Side-chain choices for a minibinder against excinuclease Cho

This site on excinuclease Cho from Bacillales asks a binder to handle two kinds of surface at once. One is a helix rich in lysine and arginine, whose side chains carry charged tips on long hydrocarbon stems. The other is a set of loops where hydrophobic side chains sit among polar groups and exposed backbone, which need new partners if they lose their water. The binder is a 63-residue protein made of two helices joined by a loop. All structures and binding effects described here are computed, with none measured.

Target sequence: MIKIDTNSSVFLIEREDIEEGIKTLRKRSRIPVLSNGIYRLYDSEGVLLYIGKGKKVLNRVIEHMTGKSENTRRFYKQIERSEIHILPFYTERKIVDLEQYLIKIFNPKYNRLKWSDGAVLAGSKYFEI

Starting binder: MTEHEAAMLVKRKLDAAGDRYQDAVDALGDGSGPEEKRIYDELEAELERLYEEYQALLERIAQ

This is the structural model for those sequences.
């Protein structure tokens, strides 16, 4: 299978975009309502703040950007841009593994707090790389 | 039919259900009456069912 449309699987959401409301934003963005994905949260200077996952990715991103998620509430005002990657062919198990791998590789500014609190090293048997 | 073909068929149904949800958004917007809630609830339930079916097929393929 070689059917790559990078624009259909990667979505950019900026802070001003969320002011129009989730349904209007979903309509124009075409982000799937329910599909596995990964998201990366950045500040205004391009610093990577946080990496997460979900199956309702737009909902999660809006929660983070509006201070409604416990995981990001302490820094949510810093979040300026979100990069969403939709991965419809990933199992939920595989998404968990991918998220853990990306957090390890990129070391986002605030995931270290969540990493130290509940990091699952067993799912990271590839740490030796 | 292979499990890959079965997964792709379910994926097409899931995508079509997503389109129907989008059609509801176009027609109803943020409507919050009992009928609008019922419509959104039904659409979301179908999406969840198809998502779970799709995930089950992907898990079988991964084994």
């Amino acid at each position: 299978m070689i059917k790559i449309d990078t624009n259909s699987s990667v979505f950019l959401i900026e802070r001003e975009d969320i002011e129009e409301g989730i349904k209007t934003l979903r309509k124009r963005s075409r982000i799937p309502v329910l599909s596995n994905g990964i998201y990366r949260l950045y500040d205004s200077e391009g610093v990577l703040l946080y990496i997460g996952k979900g199956k309702k990715v737009l909902n999660r991103v809006i929660e983070h950007m509006t201070g409604k998620s416990e995981n990001t509430r302490r820094f949510y005002k810093q979040i300026e841009r979100s990069e969403i990657h939709i991965l419809p062919f990933y199992t939920e198990r595989k998404i968990v593994d991918l998220e853990q791998y990306l957090i390890k590789i990129f070391n986002p500014k605030y995931n270290r707090l969540k990493w130290s609190d509940g990091a699952v090293l067993a799912g990271s048997k590839y740490f030796e790389i | 039919m292979t499990e890959h073909e079965a997964a792709m068929l379910v994926k097409r149904k899931l995508d079509a259900a997503g389109d129907r949800y989008q059609d509801a958004v176009d027609a109803l917007g943020d409507g919050s009456g009992p009928e609008e809630k019922r419509i959104y609830d039904e659409l979301e339930a179908e999406l969840e069912r198809l998502y779970e079916e799709y995930q089950a097929l992907l898990e079988r393929i991964a084994q």

Each trial makes one mutation in the parent, meaning the best binder so far, which at first is the starting sequence.

Trial 1 is p.Tyr51Glu, in helix 2. The tyrosine lies against target Leu34, Lys55 and Glu92 and hydrogen-bonds to Asn36 and Glu92. After this mutation, the binder is predicted to lose affinity relative to the parent. No reliable bound arrangement emerges. Glutamate probably cannot replace the ring's packing, and it would bring negative charge toward target Glu92.

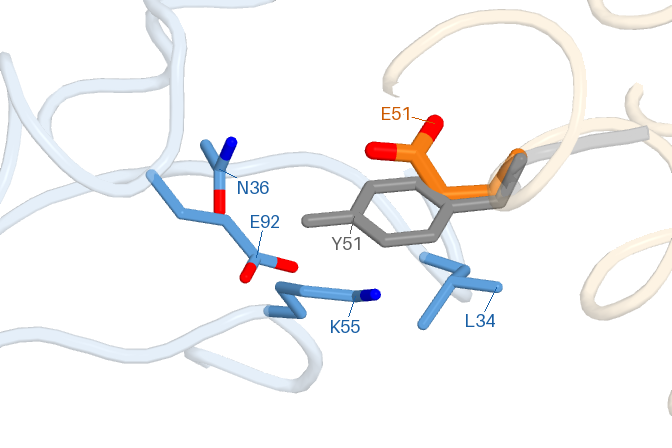
Close-up of p.Tyr51Glu, with the old side chain in gray, the new one in orange, and target Leu34, Asn36, Lys55 and Glu92 in blue. Here and below, any dashes link polar atoms that lie close in one sampled model; the text counts only contacts that most of the models share.

Trial 2 is p.Leu47Ile, a turn earlier in helix 2, where leucine rests on target Val33. With isoleucine present, predicted binding appears enhanced. The new side chain keeps Val33 and also reaches target Leu34, so branching closer to the backbone seems to fit this hydrophobic patch better. This variant becomes the parent.

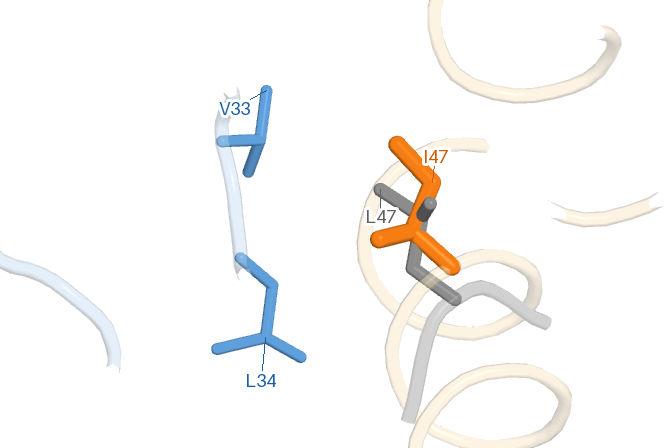
Close-up of p.Leu47Ile with target Val33 and Leu34.

Trial 3 is p.Gln55Thr. This helix 2 glutamine hydrogen-bonds to the target backbone at Tyr90 and Glu92. The computed binding outcome, compared with the parent, is a large loss, and the variant cannot be placed on the target with confidence. Threonine is also polar, but is probably too short to reach those backbone groups.

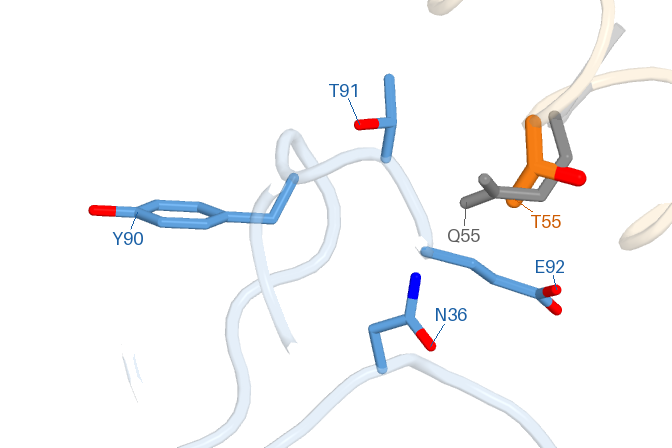
The p.Gln55Thr variant superimposed on the parent, with target Asn36, Tyr90, Thr91 and Glu92.

Trial 4 is p.Tyr54Asp, replacing a helix 2 tyrosine that hydrogen-bonds to the backbone of target Pro88. Per the model, binding moves neither up nor down to any clear degree. Aspartate finds no lasting partner, binder Gln22 leaves target Lys27, and binder Glu59 loses its salt bridge to target Arg93. These interactions, like the tyrosine's own, apparently add little. The parent is retained.

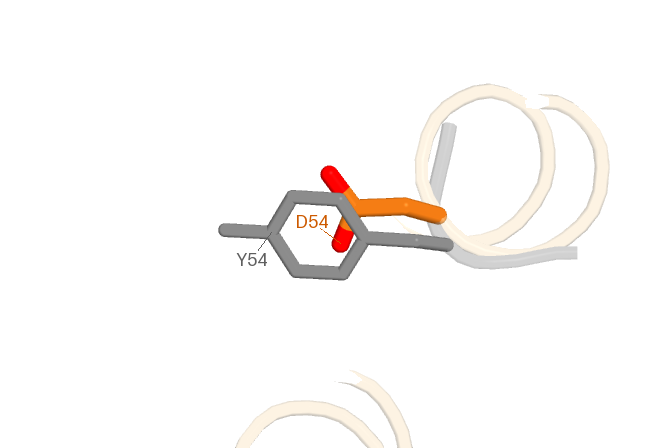
Overlay of parent and variant at p.Tyr54Asp, with no target residue near enough to draw.

Trial 5, p.Tyr54Leu, replaces the same tyrosine and its bond to target Pro88 with an aliphatic side chain. The prediction is that this may render the binder more potent than the parent. Leucine only grazes Pro88. Elsewhere, binder Lys11 gains target Phe89 and binder Tyr51 settles against target Asn36, while binder Val25 loses target Lys27. The benefit may be indirect, through leucine's preference for helices or better seating of its neighbors. Leu54 is carried forward with Ile47.

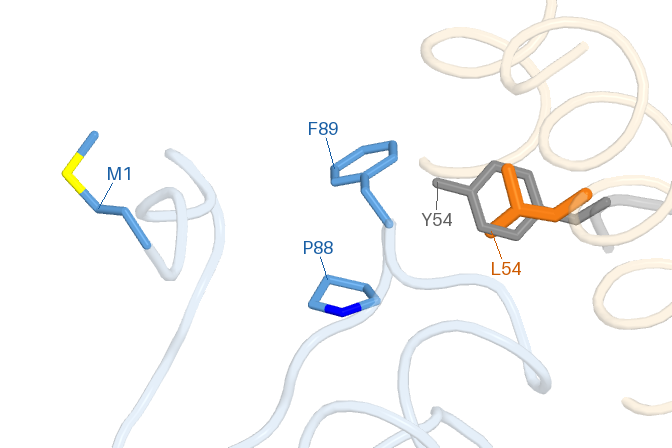
Close-up of p.Tyr54Leu with target Met1, Pro88 and Phe89.

Trial 6 is p.Gln22Phe, in helix 1, where glutamine leans on target Lys27. After this mutation, the binder is expected to show a large gain in affinity over the parent. The ring lies against target Arg26, Lys27 and Arg30. Binder Tyr21 now touches and hydrogen-bonds to target Arg26, and binder Val25 regains Lys27. A likely explanation is that an aromatic face suits these basic residues, covering their stems and perhaps making cation–π interactions. Phe22 joins the parent.

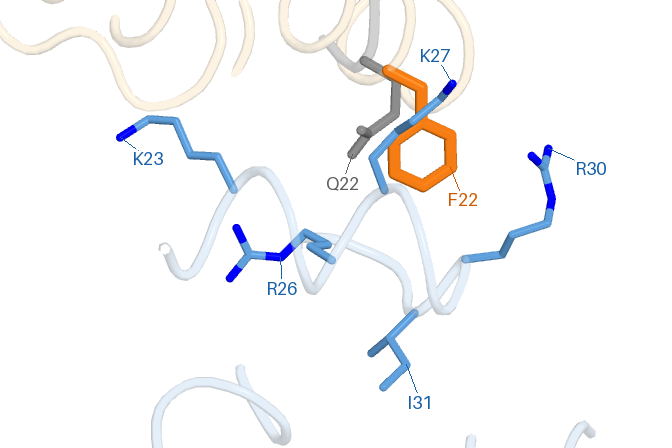
Close-up of p.Gln22Phe with target Lys23, Arg26, Lys27, Arg30 and Ile31.

Trial 7 is p.Tyr51Lys. In the current parent, the tyrosine contacts target Leu34, Ser35, Asn36 and Lys55, with hydrogen bonds to Asn36 and Glu92. With lysine present, modelled binding appears greatly diminished, and no trustworthy placement is found. Since both glutamate and lysine do poorly here, the position probably depends on the shape of the ring and its hydroxyl, which neither charge replaces.

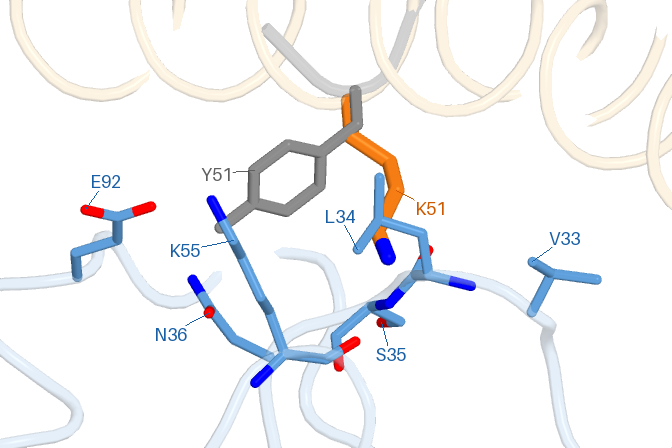
The p.Tyr51Lys variant superimposed on the parent, with target Val33, Leu34, Ser35, Asn36, Lys55 and Glu92.

Trial 8 is p.Lys11Trp, in helix 1, where lysine lies across target Pro88 and Phe89. Against the parent, the predicted binding outcome is a heavy loss. The binder shifts, and the tryptophan meets target Ile4 instead. A slim, flexible chain may fit beside this loop where a rigid indole cannot.

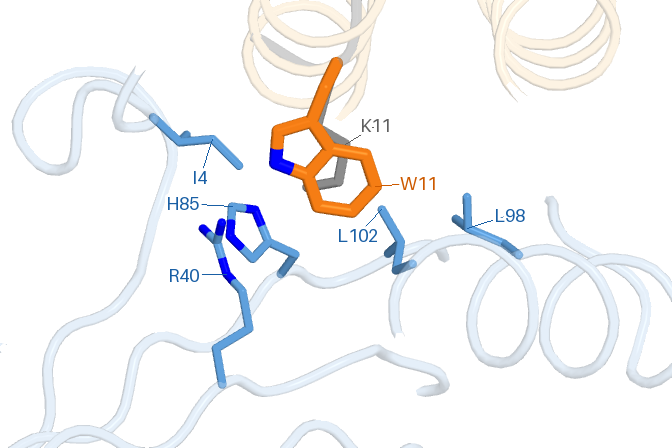
The parent superimposed on the p.Lys11Trp variant, with target Ile4, Arg40, His85, Leu98 and Leu102.

Trial 9 is p.Asp30Tyr, in the binder's connecting loop. The aspartate touches target Gly21 and Lys23 and hydrogen-bonds to the backbone of Ile22, Lys23 and Thr24, as well as to the Thr24 side chain. Per the model, binding moves downward from the parent. Tyrosine rests on target Lys23 and Arg26 but makes none of those bonds. Binder Tyr21 and Phe22 both lose Arg26, although Phe22 picks up target Val33. Aspartate probably caps the start of the target helix, accepting bonds from exposed amides in a way that a bulky ring cannot.

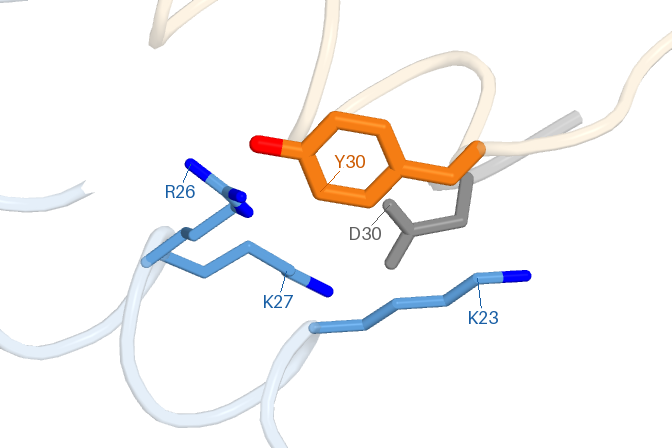
The parent superimposed on the p.Asp30Tyr variant, with target Lys23, Arg26 and Lys27.

Trial 10 is p.Leu58Arg, late in helix 2, where leucine sits against target Phe89. By prediction, this may render the binder far less potent than the parent. Arginine still touches Phe89 and adds a hydrogen bond to the target Pro88 backbone. However, binder Met8 loses Phe89, and binder Lys11 loses both Pro88 and Phe89. The new bond seems poor compensation for disturbing a nonpolar cluster.

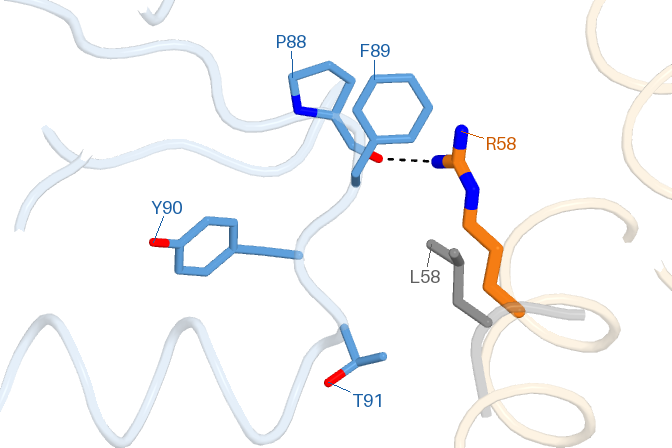
Close-up of p.Leu58Arg with target Pro88, Phe89, Tyr90 and Thr91.

Trial 11 is p.Asp26Asn, at a helix 1 aspartate that forms a salt bridge with target Lys27. After this mutation, the binder is predicted to show a large loss in affinity relative to the parent. It docks differently, with the asparagine hydrogen-bonded to target His85. The two side chains are nearly the same size, which suggests that the negative charge helps hold the binder on the basic helix.

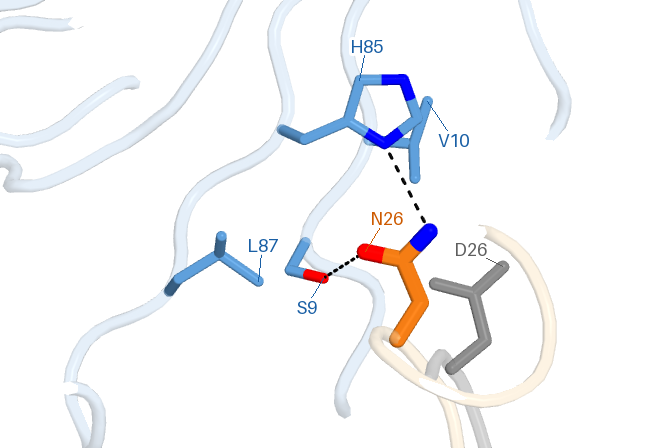
The parent superimposed on the p.Asp26Asn variant, with target Ser9, Val10, His85 and Leu87.

Trial 12, p.Leu58Lys, returns to the leucine that touches target Phe89. With lysine present, computed binding appears sharply diminished, and the complex has no dependable geometry. As with arginine, the likely trouble is a charged group in a spot suited to compact hydrophobic packing.

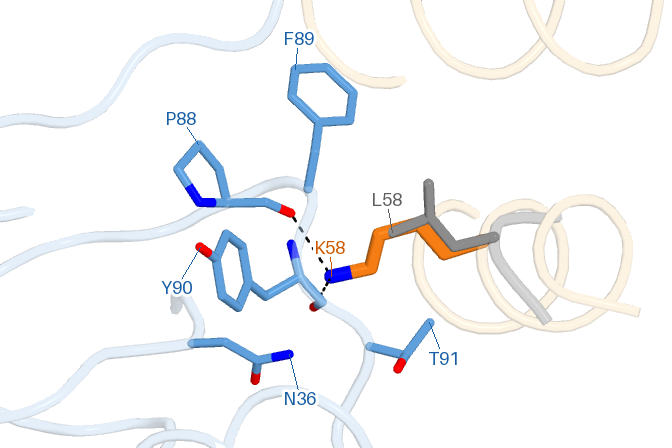
Close-up of p.Leu58Lys with target Asn36, Pro88, Phe89, Tyr90 and Thr91.

Trial 13 is p.Leu54Arg, at the leucine that just brushes target Pro88. The modelled binding outcome, compared with the parent, is a large loss. Arginine hydrogen-bonds to the Pro88 backbone, while binder Gln55 trades its bond to the target Tyr90 backbone for one to target Asn36. Aspartate is tolerated at position 54, so polarity alone is an unlikely cause. The long, positive side chain may instead disturb Gln55.

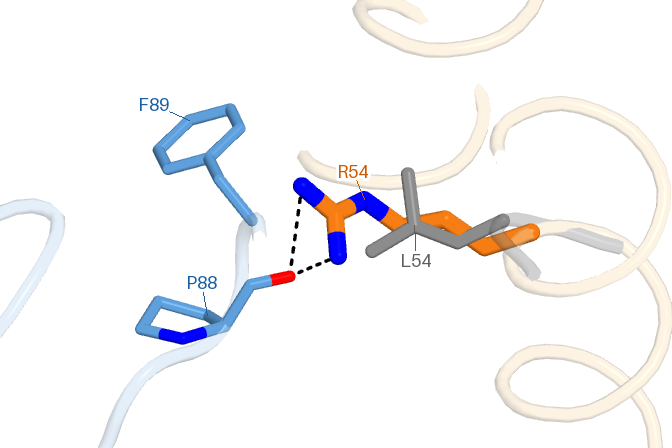
Close-up of p.Leu54Arg with target Pro88 and Phe89.

Trial 14 is p.Val25Ser, in helix 1, where valine nestles against target Lys23 and Lys27. Per the model, binding moves downward relative to the parent. Serine makes only glancing contact with Lys27. Binder Tyr21 loses its hydrogen bond to target Arg26, and binder Asp30 loses target Gly21 and its bond to the Lys23 backbone, while binder Met8 gains target Ile4. Valine probably both covers the lysine stems and steadies the polar contacts nearby.

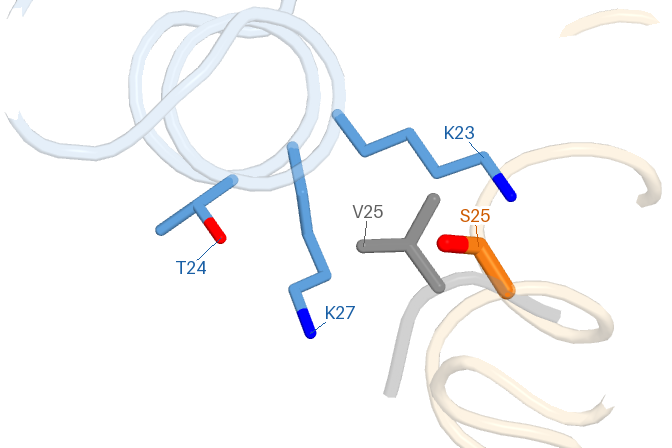
Close-up of p.Val25Ser with target Lys23, Thr24 and Lys27.

Trial 15 is p.Glu59Asn, near the end of helix 2. The glutamate touches target Thr91 and forms a salt bridge with target Arg93. This mutation is expected to leave the binder about as potent as the parent. Asparagine skims Thr91 and the bridge is gone, perhaps cheaply because water competes well for a peripheral ion pair. The parent keeps Glu59.

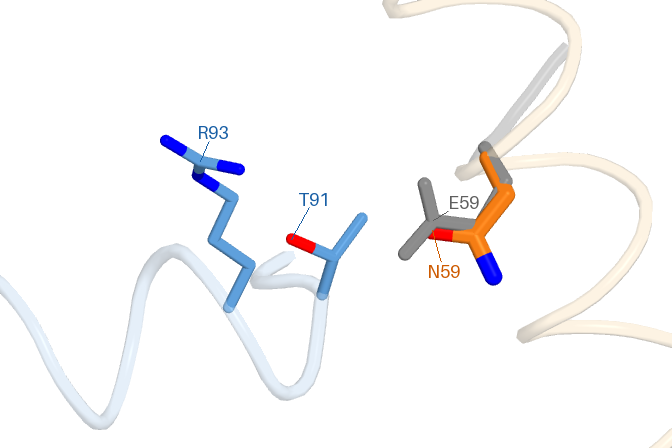
Close-up of p.Glu59Asn with target Thr91 and Arg93.

Trial 16 is p.Asp19Ser, at a helix 1 aspartate in marginal contact with target Arg30. After this mutation, the binder is predicted to lose affinity relative to the parent. Serine has no persistent target contact, and binder Tyr21 no longer lies against target Arg26. These small changes do not fully explain the result, though longer-range attraction to the basic helix may contribute.

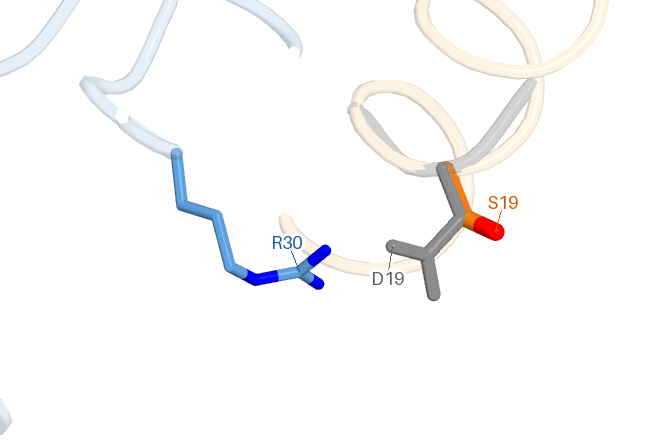
Close-up of p.Asp19Ser with target Arg30.

Trial 17 is p.Tyr21Ile. This helix 1 tyrosine spans target Arg26 and Val33 and hydrogen-bonds to Arg26. With isoleucine present, predicted binding appears greatly diminished. The binder sits in a different arrangement, with the isoleucine against target Tyr101 and Leu102. It presumably lacks the reach and the hydroxyl that let tyrosine link the basic helix to the hydrophobic loop.

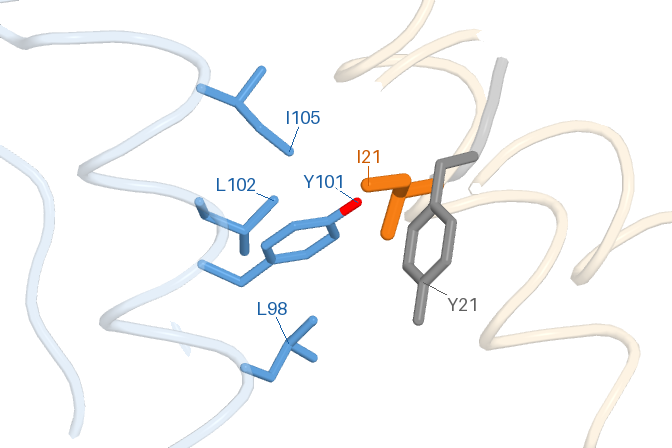
The parent superimposed on the p.Tyr21Ile variant, with target Leu98, Tyr101, Leu102 and Ile105.

The best design in the series carries p.Gln22Phe, p.Leu47Ile and p.Tyr54Leu. Its interface is modelled with confidence, and its predicted binding ranks far above that of the start.

Final binder: MTEHEAAMLVKRKLDAAGDRYFDAVDALGDGSGPEEKRIYDELEAEIERLYEELQALLERIAQ

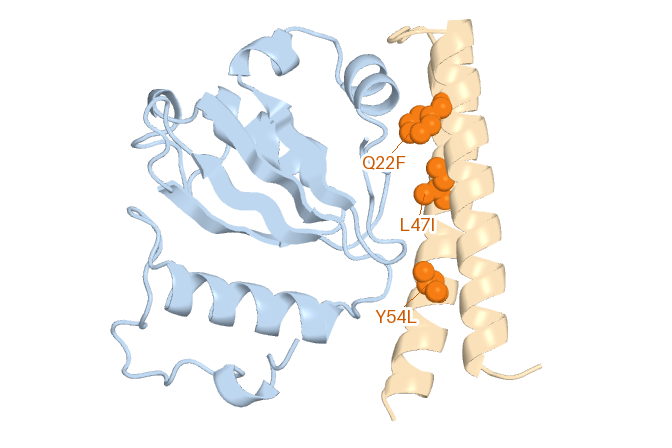
The whole final complex, with the target in pale blue, the binder in pale orange, and side chains that differ from the start as orange spheres.

Against the target's basic helix, the predictions favor nonpolar cover combined with well-placed negative charge. On the binder, that means aromatic rings at Tyr21 and Phe22, a small hydrophobe at Val25, and aspartates at positions 19, 26 and 30. Binder Asp26 pairs with target Lys27, and binder Asp30 meets the backbone at the start of that helix.

Against the target's loops, they favor binder Ile47 on target Val33 and Leu34, binder Tyr51 for both packing and hydrogen bonds, and binder Gln55 for its reach to the backbone. Around target Pro88 and Phe89, the preferred binder residues are leucines at 54 and 58 and a slender Lys11, while the salt bridge from Glu59 looks dispensable. The predictions argue against charge at binder position 51, positive side chains at 54 or 58, bulky rings at 11 or 30, shorter side chains at 21 or 55, a small polar residue at 25, and neutralizing the aspartates that face the basic helix.